Mutating an antibody Fv against RsfS

The target is ribosomal silencing factor RsfS from Atribacterota.

Target sequence: MYLKSNAKKIAIFFAQALEEKKAKDIVILDIKRISIIADYFIISTAQSTTHLKTLSNTIIKKLKESNINRNLIYEGNANTGWVLLDCGDVVIHLFSEEKRNYYHLEYIWQEAKKITAW

Starting Fv, numbered sequentially along each chain: VH: EVQLLQSGAELVRPGALVKLSCKASGFTITKYIMHWVKQRPEQGLEWFGWIFPFSGNTIYDPKFQGKASITADTSSNTAYLQLSSLTSEDTAVYYCAGRNVYYGGIAYWGQGTSVTVSS VL: DVLMTQTPLSLPVSLGDQASISCRSSQSLMVFYGFIGLEWYLQKPGQSPKLLIYKVSNRASGVPDRFSGSGSGTDFTLKISRVEAEDLGVYYCFQTSEGPETFGGGTKLEIK

Co-folded model of the target and the binder:
Amino acid sequence: MYLKSNAKKIAIFFAQALEEKKAKDIVILDIKRISIIADYFIISTAQSTTHLKTLSNTIIKKLKESNINRNLIYEGNANTGWVLLDCGDVVIHLFSEEKRNYYHLEYIWQEAKKITAW
Amino acid sequence: EVQLLQSGAELVRPGALVKLSCKASGFTITKYIMHWVKQRPEQGLEWFGWIFPFSGNTIYDPKFQGKASITADTSSNTAYLQLSSLTSEDTAVYYCAGRNVYYGGIAYWGQGTSVTVSS
Amino acid sequence: DVLMTQTPLSLPVSLGDQASISCRSSQSLMVFYGFIGLEWYLQKPGQSPKLLIYKVSNRASGVPDRFSGSGSGTDFTLKISRVEAEDLGVYYCFQTSEGPETFGGGTKLEIK
């Protein structure tokens, strides 16, 4: 599948991939009007270290399979409970439940429009 | 006029349970991270944990899990620290403190509650 | 857990001196987007702690400009350019980059 679409469609595509792999509490934050960091954040929760690794690998695989013209930067470590997958205008945050509660990113960005259905 | 007013001093026996309160005025605790900090006599500060009353989420230092329970009542704008199975090692001053998520450090501190565990 | 090591444990000074307090973390405090959760607090005798510095170098409201913070990675410094009597007490560094959050052991700033 080729995605030459804007950042919103790419964010939804990744959220669907995370949903297929049973990630919990998936949220897309539209931050383009409140920050220059990215257009969209995706935040989701993994239930284990192994699940977090699976989610990370799923995103990497989906990016490759879809020939999306974006570089991916992998930061963090599944063993620590927070992985960041930076695709430029779309940034994916994968958390353990503990780390998601600790950093509370969606509260920090609560002024962003949330997309929770796709 | 921001204030964190903590409950009064406690003198308790070993094995007892106490519940300390921390009432906020001048701000709404659902917009803050509410921390608890322990300081034994003539010793340093020791972080216990926090609650984010907006979500109800809590984080503890593992050393104090099972010893401490941090809760909040948003309707009364009050955070609580419950300590159980008290020993002499729990004799300390306990501070509550508030961090505004957007504006940096822990700017608001209660006056501290002295807990004395004596046999 | 992130260990925070402060030096010195005691810092005797004369009023008007420059003072420098070091804090070293057992691992980098850098989080994403350049955030470093390193803070400094002053506790005077019989008082609650007071925030001085957050995010390494930002002074809290009402803190005089003679206080400055610096550092990166694992090494952080609080400097007081001209110590005044109101500056005496125990200084703590604190990391909030990762839970459990941790204080340094404290540095007592006192008159020679």

All structures and binding effects here are computed predictions, and none is an experimental measurement.

1. Light-chain Gly99, in CDR-L3, only grazes target Tyr102. Does G99H make the Fv a weaker binder? Prediction: Yes, much weaker. The mutant cannot be placed on the target with confidence. A rigid imidazole ring may be too bulky for the space beside that tyrosine. The starting design remains the incumbent, the best so far and the parent of the next mutant.

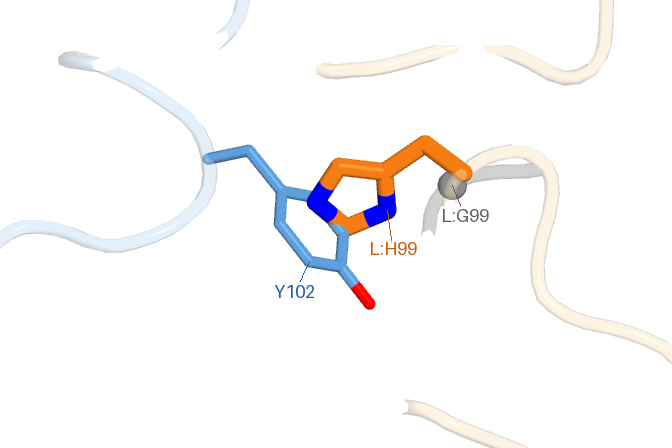
Light-chain G99H overlaid on the earlier pose near target Tyr102, with the old residue gray, the new side chain orange and the target blue. Here and below, any dashes link polar atoms that lie close in one sampled model; some don't hold up in repeat predictions, and the text doesn't count them.

2. Heavy-chain Ile33, in CDR-H1, rests against target His104. Could I33H weaken the interaction? Prediction: Yes, it likely weakens it greatly. No reliable binding arrangement emerges, perhaps because a second ring fits poorly against the target histidine. The mutation is dropped.

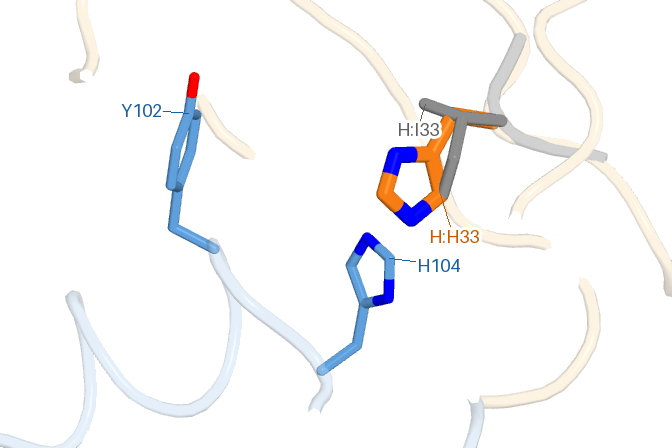
Heavy-chain I33H overlaid on the earlier pose, with target Tyr102 and His104.

3. Heavy-chain Tyr103, in CDR-H3, has no lasting contact with the target. Is Y103E beneficial, detrimental or neutral? Prediction: Beneficial. The glutamate makes no lasting contact either, although heavy-chain Trp50 now reaches target His104. The effect may be indirect, since contacts at the mutated position do not explain it. This mutant becomes the incumbent.

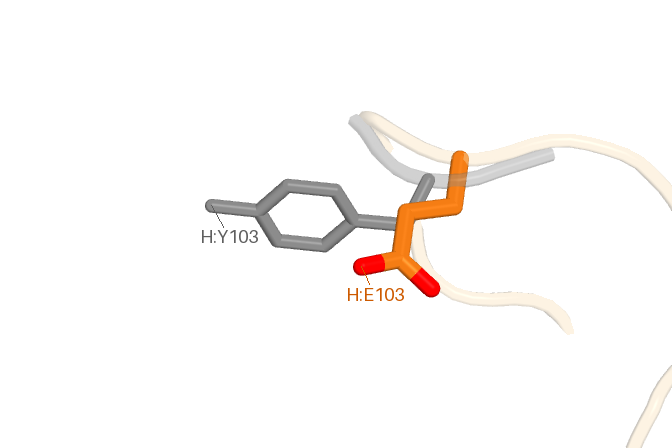
Heavy-chain Y103E, with no target residue near enough to draw.

4. In CDR-L3, light-chain Ser97 makes a backbone hydrogen bond to target Tyr103, while light-chain Glu101 lies against target Tyr102 and hydrogen-bonds to it. What would you expect from S97Y with E101D? Prediction: Expect much weaker binding. The complex is too uncertain to show new contacts. Crowding of the loop by the large tyrosine is plausible, but this pair does not separate the two effects. The incumbent stays.

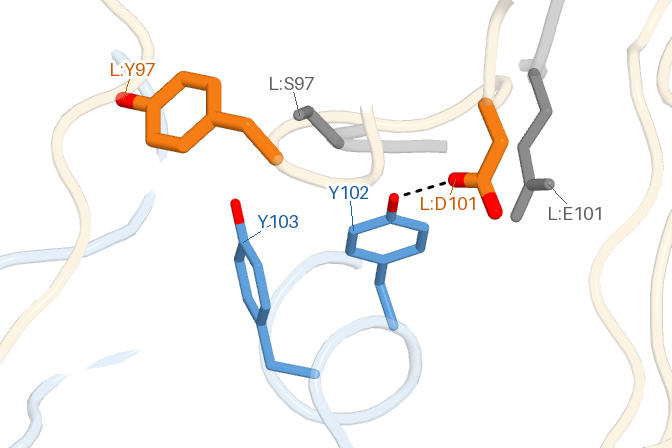
Light-chain S97Y and E101D, with target Tyr102 and Tyr103.

5. Heavy-chain Asn57, in CDR-H2, touches and hydrogen-bonds to target Asn101, and light-chain Thr96, in CDR-L3, makes a backbone hydrogen bond to target Tyr102. True or false: N57S with T96Y would favor binding. Prediction: False; it would disfavor binding. The shorter serine loses its hydrogen bond and hardly reaches target Asn101, while the new tyrosine keeps the backbone bond. Either the lost contact or the added bulk could be responsible, and neither mutation is kept.

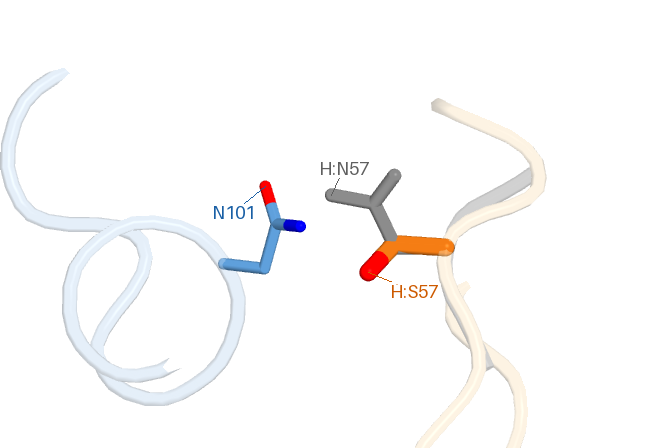
Heavy-chain N57S beside target Asn101.

6. Heavy-chain Trp50, in CDR-H2, lies against target Tyr102 and His104, and heavy-chain Val101, in CDR-H3, meets target Tyr107. Does W50M with V101R make the Fv stick better? Prediction: No, it makes binding far worse. No dependable pose is found. Methionine lacks the broad face of tryptophan, and arginine puts a long, charged side chain into a small nonpolar contact, so either could disturb the fit against these rings. Both are discarded.

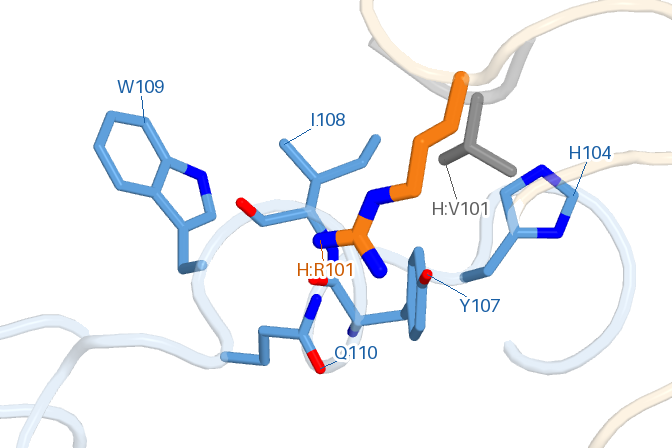
Heavy-chain V101R overlaid on the earlier pose, with target His104, Tyr107, Ile108, Trp109 and Gln110.

7. Heavy-chain Tyr102, in CDR-H3, contacts target Tyr107 and Ile108 and hydrogen-bonds to the target's Gln110 and Tyr107 backbone. Light-chain Glu101 touches and hydrogen-bonds to target Tyr102. Does heavy-chain Y102I with light-chain E101D make a weaker binder? Prediction: No, a stronger one. Isoleucine gives up the hydrogen bonds but stays against target Ile108, and aspartate keeps only the hydrogen bond to target Tyr102. These reduced contacts do not explain the gain. Both mutations are carried forward, and the tolerance of E101D here casts suspicion on S97Y in mutant 4.

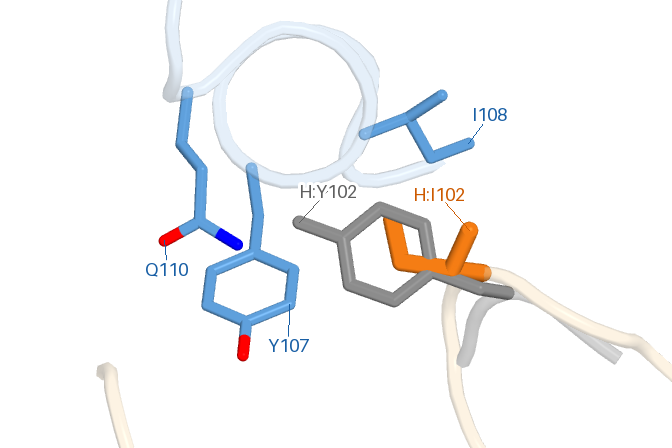
Heavy-chain Y102I, with target Tyr107, Ile108 and Gln110.

8. Heavy-chain Ile33 contacts target His104, and heavy-chain Phe54, in CDR-H2, leans on target Tyr107. Could I33T with F54R weaken the interaction? Prediction: Yes, likely by a wide margin. Threonine only brushes the histidine, and arginine trades the ring contact for a hydrogen bond to target Gln110. Loosening both nonpolar contacts together may cost more than that bond returns. The incumbent stands.

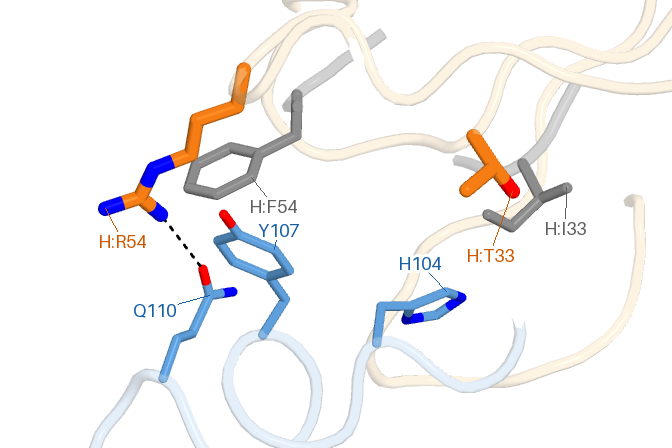
Heavy-chain F54R and I33T, with target His104, Tyr107 and Gln110.

9. Heavy-chain Phe54 touches target Tyr107, and light-chain Phe32, in CDR-L1, covers Trp82 and Leu84 on a target strand. Which label fits heavy-chain F54K with light-chain F32N: beneficial, detrimental or neutral? Prediction: Strongly detrimental. The mutant has no trustworthy placement. Polar side chains replace aromatic rings at two separate patches, and asparagine in particular seems a poor partner for tryptophan and leucine. The pair is dropped.

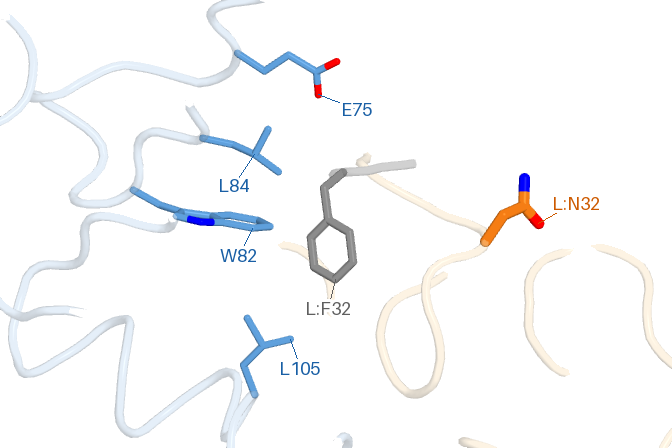
Light-chain F32N overlaid on the earlier pose, with target Glu75, Trp82, Leu84 and Leu105.

10. Light-chain Tyr33, in CDR-L1, sits against target Ile37 and Leu84, and light-chain Glu98, in CDR-L3, forms a salt bridge with target Lys99. What would you expect from Y33F with E98D? Prediction: Expect stronger binding, probably. Phenylalanine keeps those contacts and also meets target Phe41 and His93, while aspartate preserves the salt bridge. Losing the hydroxyl may suit this largely hydrophobic patch, and the shorter acid may hold the lysine with less flexibility. Both mutations enter the incumbent.

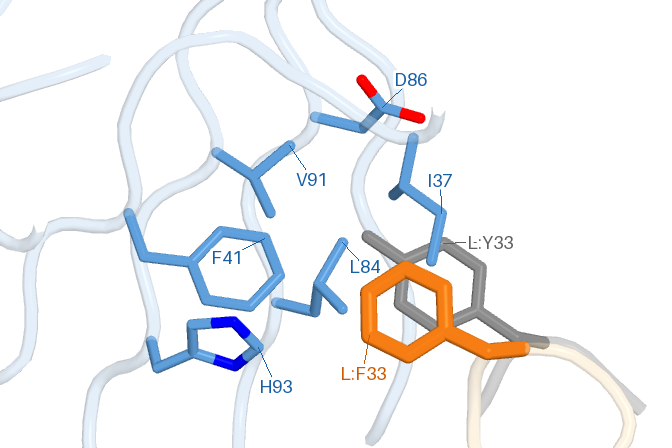
Light-chain Y33F, with target Ile37, Phe41, Leu84, Asp86, Val91 and His93.

11. Heavy-chain Ile33 touches target His104, heavy-chain Asn57 hydrogen-bonds to target Asn101, and light-chain Phe32 now spans target Glu75, Gly76, Trp82 and Leu84. True or false: heavy-chain I33D and N57I with light-chain F32P would favor binding. Prediction: True. Aspartate adds a hydrogen bond to the histidine, isoleucine contacts the asparagine without one, and proline covers the same patch as phenylalanine. In addition, heavy-chain Val101 reaches target His104, and light-chain Phe33 gains a backbone hydrogen bond to target Glu75. The new bonds and a loop stiffened by proline could all contribute. The three mutations are kept together.

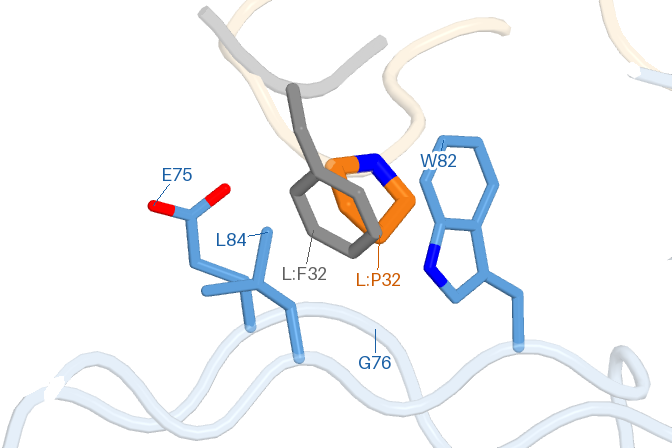
Light-chain F32P, with target Glu75, Gly76, Trp82 and Leu84.

12. Heavy-chain Ile57 rests on target Asn101, and light-chain Asp98 pairs with target Lys99. In your view, does I57L with D98E make the Fv stick better? Prediction: No, it makes binding much worse. Both contacts survive, and light-chain Phe33 picks up target Trp82, but heavy-chain Ile59 loses target Tyr102. Altered branching or length may shift the fit, though such modest changes hardly explain so large a drop. The incumbent is unchanged.

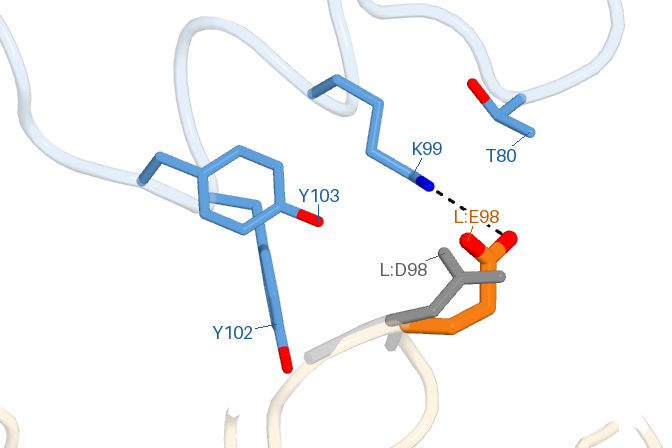
Light-chain D98E, with target Thr80, Lys99, Tyr102 and Tyr103.

13. Heavy-chain Asp33 hydrogen-bonds to target His104, and light-chain Thr96 bonds to target Tyr102 through both backbone and side chain. Does D33T with T96S make a weaker binder? Prediction: No, binding is about the same. The new threonine scarcely meets the histidine, and serine keeps only the backbone bond. Light-chain Phe33 gains contact with target Trp82, Leu105 and Trp109, which may offset the losses. Neither mutation is adopted.

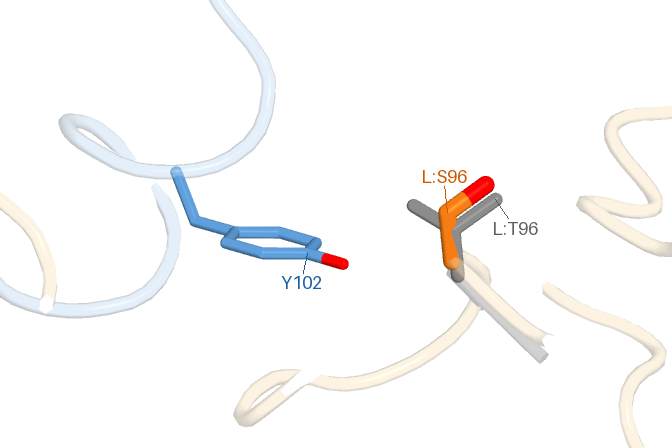
Light-chain T96S beside target Tyr102.

14. Heavy-chain Phe54 still leans on target Tyr107. Could F54K alone weaken the interaction? Prediction: Unlikely; it should stay similar. Lysine hydrogen-bonds to target Gln110. Target Tyr107 also loses heavy-chain Val101 and Ile102 but gains heavy-chain Ser55 and Ile57, so neighbors appear to compensate. This points toward light-chain F32N as the trouble in mutant 9, although the background has since changed. The incumbent keeps its phenylalanine.

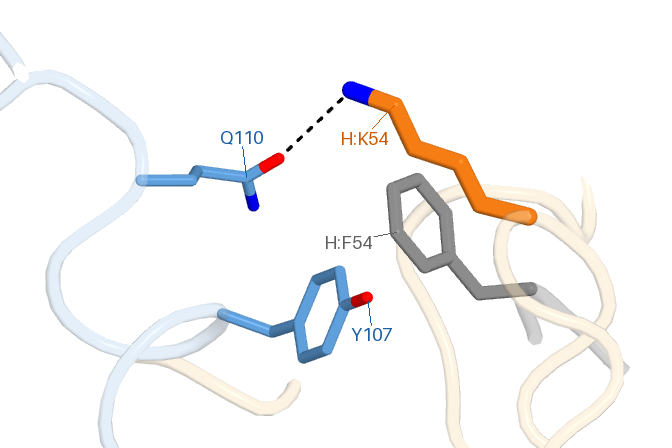
Heavy-chain F54K, with target Tyr107 and Gln110.

15. Heavy-chain Phe52, in CDR-H2, lies against both His104 and Tyr107 of the target. Is F52L best labelled beneficial, detrimental or neutral? Prediction: Strongly detrimental. Leucine still touches both. Heavy-chain Lys31 gains a backbone hydrogen bond to target Tyr107, while heavy-chain Ile102 loses contact with it. A flat phenyl ring probably matches the two target rings better than a branched side chain does. The mutation is rejected.

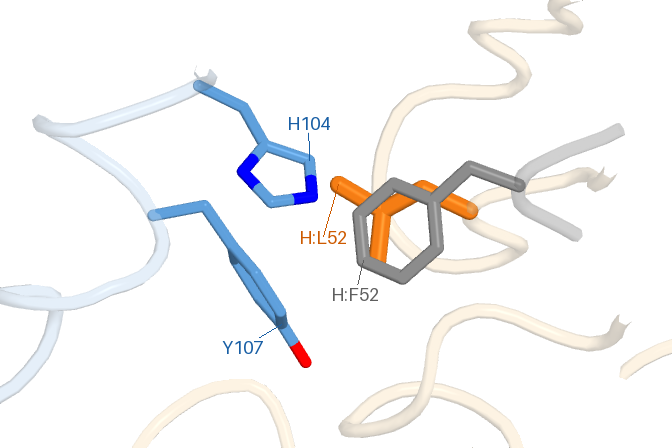
Heavy-chain F52L, with target His104 and Tyr107.

16. Heavy-chain Asp33 hydrogen-bonds to target His104, and heavy-chain Phe52 contacts that histidine and target Tyr107. What would you expect from D33V with F52W? Prediction: Expect far weaker binding. Valine touches the histidine but cannot hydrogen-bond to it, and tryptophan meets both rings. Heavy-chain Ile102 again loses target Tyr107, while heavy-chain Val101 gains target Ile108. Since mutant 13 tolerates losing the same hydrogen bond, an oversized tryptophan is a plausible cause, though it is not tested alone. The incumbent holds.

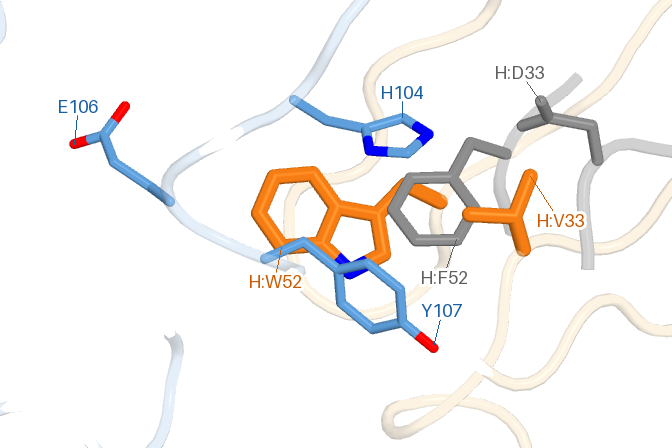
Heavy-chain F52W and D33V, with target His104, Glu106 and Tyr107.

17. Heavy-chain Phe54 contacts target Tyr107, and light-chain Gly99 only skims target Lys99 and Tyr102. True or false: F54Y with G99T would favor binding. Prediction: True. Tyrosine preserves the ring contact, and threonine settles against target Tyr102. A compact side chain may fill space that glycine leaves empty and histidine overfills, though F54Y may also contribute. This mutant becomes the incumbent.

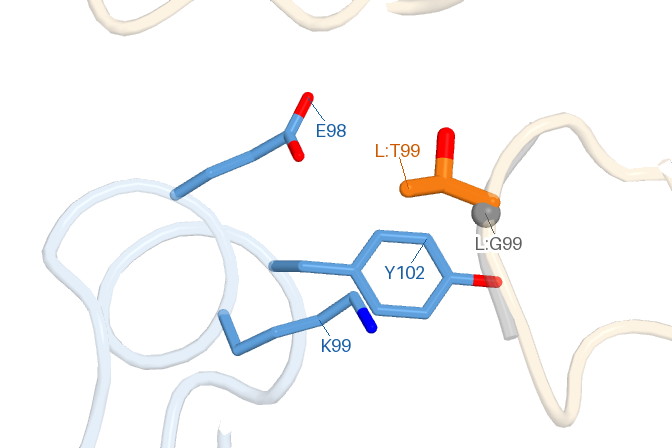
Light-chain G99T, with target Glu98, Lys99 and Tyr102.

Mutant 17 is the best design overall and is predicted to bind far better than the start, with a confidently modelled interface. It carries heavy-chain I33D, F54Y, N57I, Y102I and Y103E, and light-chain F32P, Y33F, E98D, G99T and E101D.

Final Fv: VH: EVQLLQSGAELVRPGALVKLSCKASGFTITKYDMHWVKQRPEQGLEWFGWIFPYSGITIYDPKFQGKASITADTSSNTAYLQLSSLTSEDTAVYYCAGRNVIEGGIAYWGQGTSVTVSS VL: DVLMTQTPLSLPVSLGDQASISCRSSQSLMVPFGFIGLEWYLQKPGQSPKLLIYKVSNRASGVPDRFSGSGSGTDFTLKISRVEAEDLGVYYCFQTSDTPDTFGGGTKLEIK

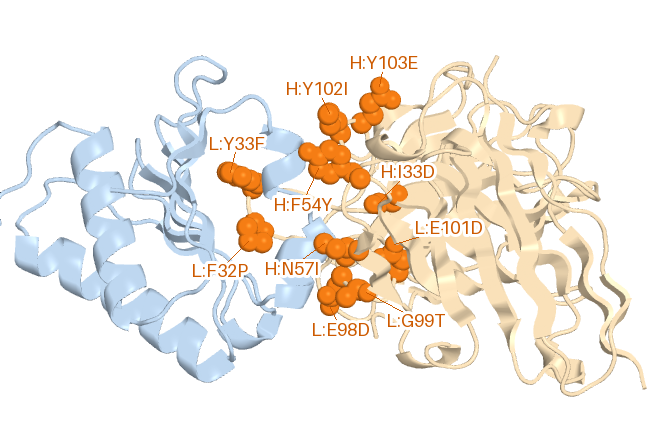
The final complex, with the target pale blue, the Fv pale orange and side chains that differ from the start as orange spheres.

What does RsfS want from a binder? Around target Tyr102, His104 and Tyr107, the predictions favor aromatic packing from heavy-chain Trp50 and Phe52, with isoleucine or valine at heavy-chain 57, 59, 101 and 102. Heavy-chain Asp33 offers the histidine a hydrogen bond, although threonine can be tolerated there. Heavy-chain 54 is fairly permissive, accepting phenylalanine, tyrosine or lysine.

On the hydrophobic patch of target Ile37, Phe41, Trp82 and Leu84, they favor nonpolar light-chain Pro32 and Phe33. In CDR-L3 they favor short side chains: light-chain Thr96 and Ser97 for backbone hydrogen bonds to target Tyr102 and Tyr103, light-chain Asp98 opposite target Lys99, and light-chain Thr99 and Asp101 at target Tyr102. Most of these gains come in combinations, and only heavy-chain Y103E, which has no lasting target contact, is shown to help alone.

The clearest things to avoid are histidine at heavy-chain 33 or light-chain 99 and leucine at heavy-chain 52. Paired mutations also suggest caution with tyrosine at light-chain 96 or 97, asparagine at light-chain 32, and methionine, tryptophan and arginine at heavy-chain 50, 52 and 101, respectively. Even conservative swaps that keep their own contacts can sharply reduce predicted binding.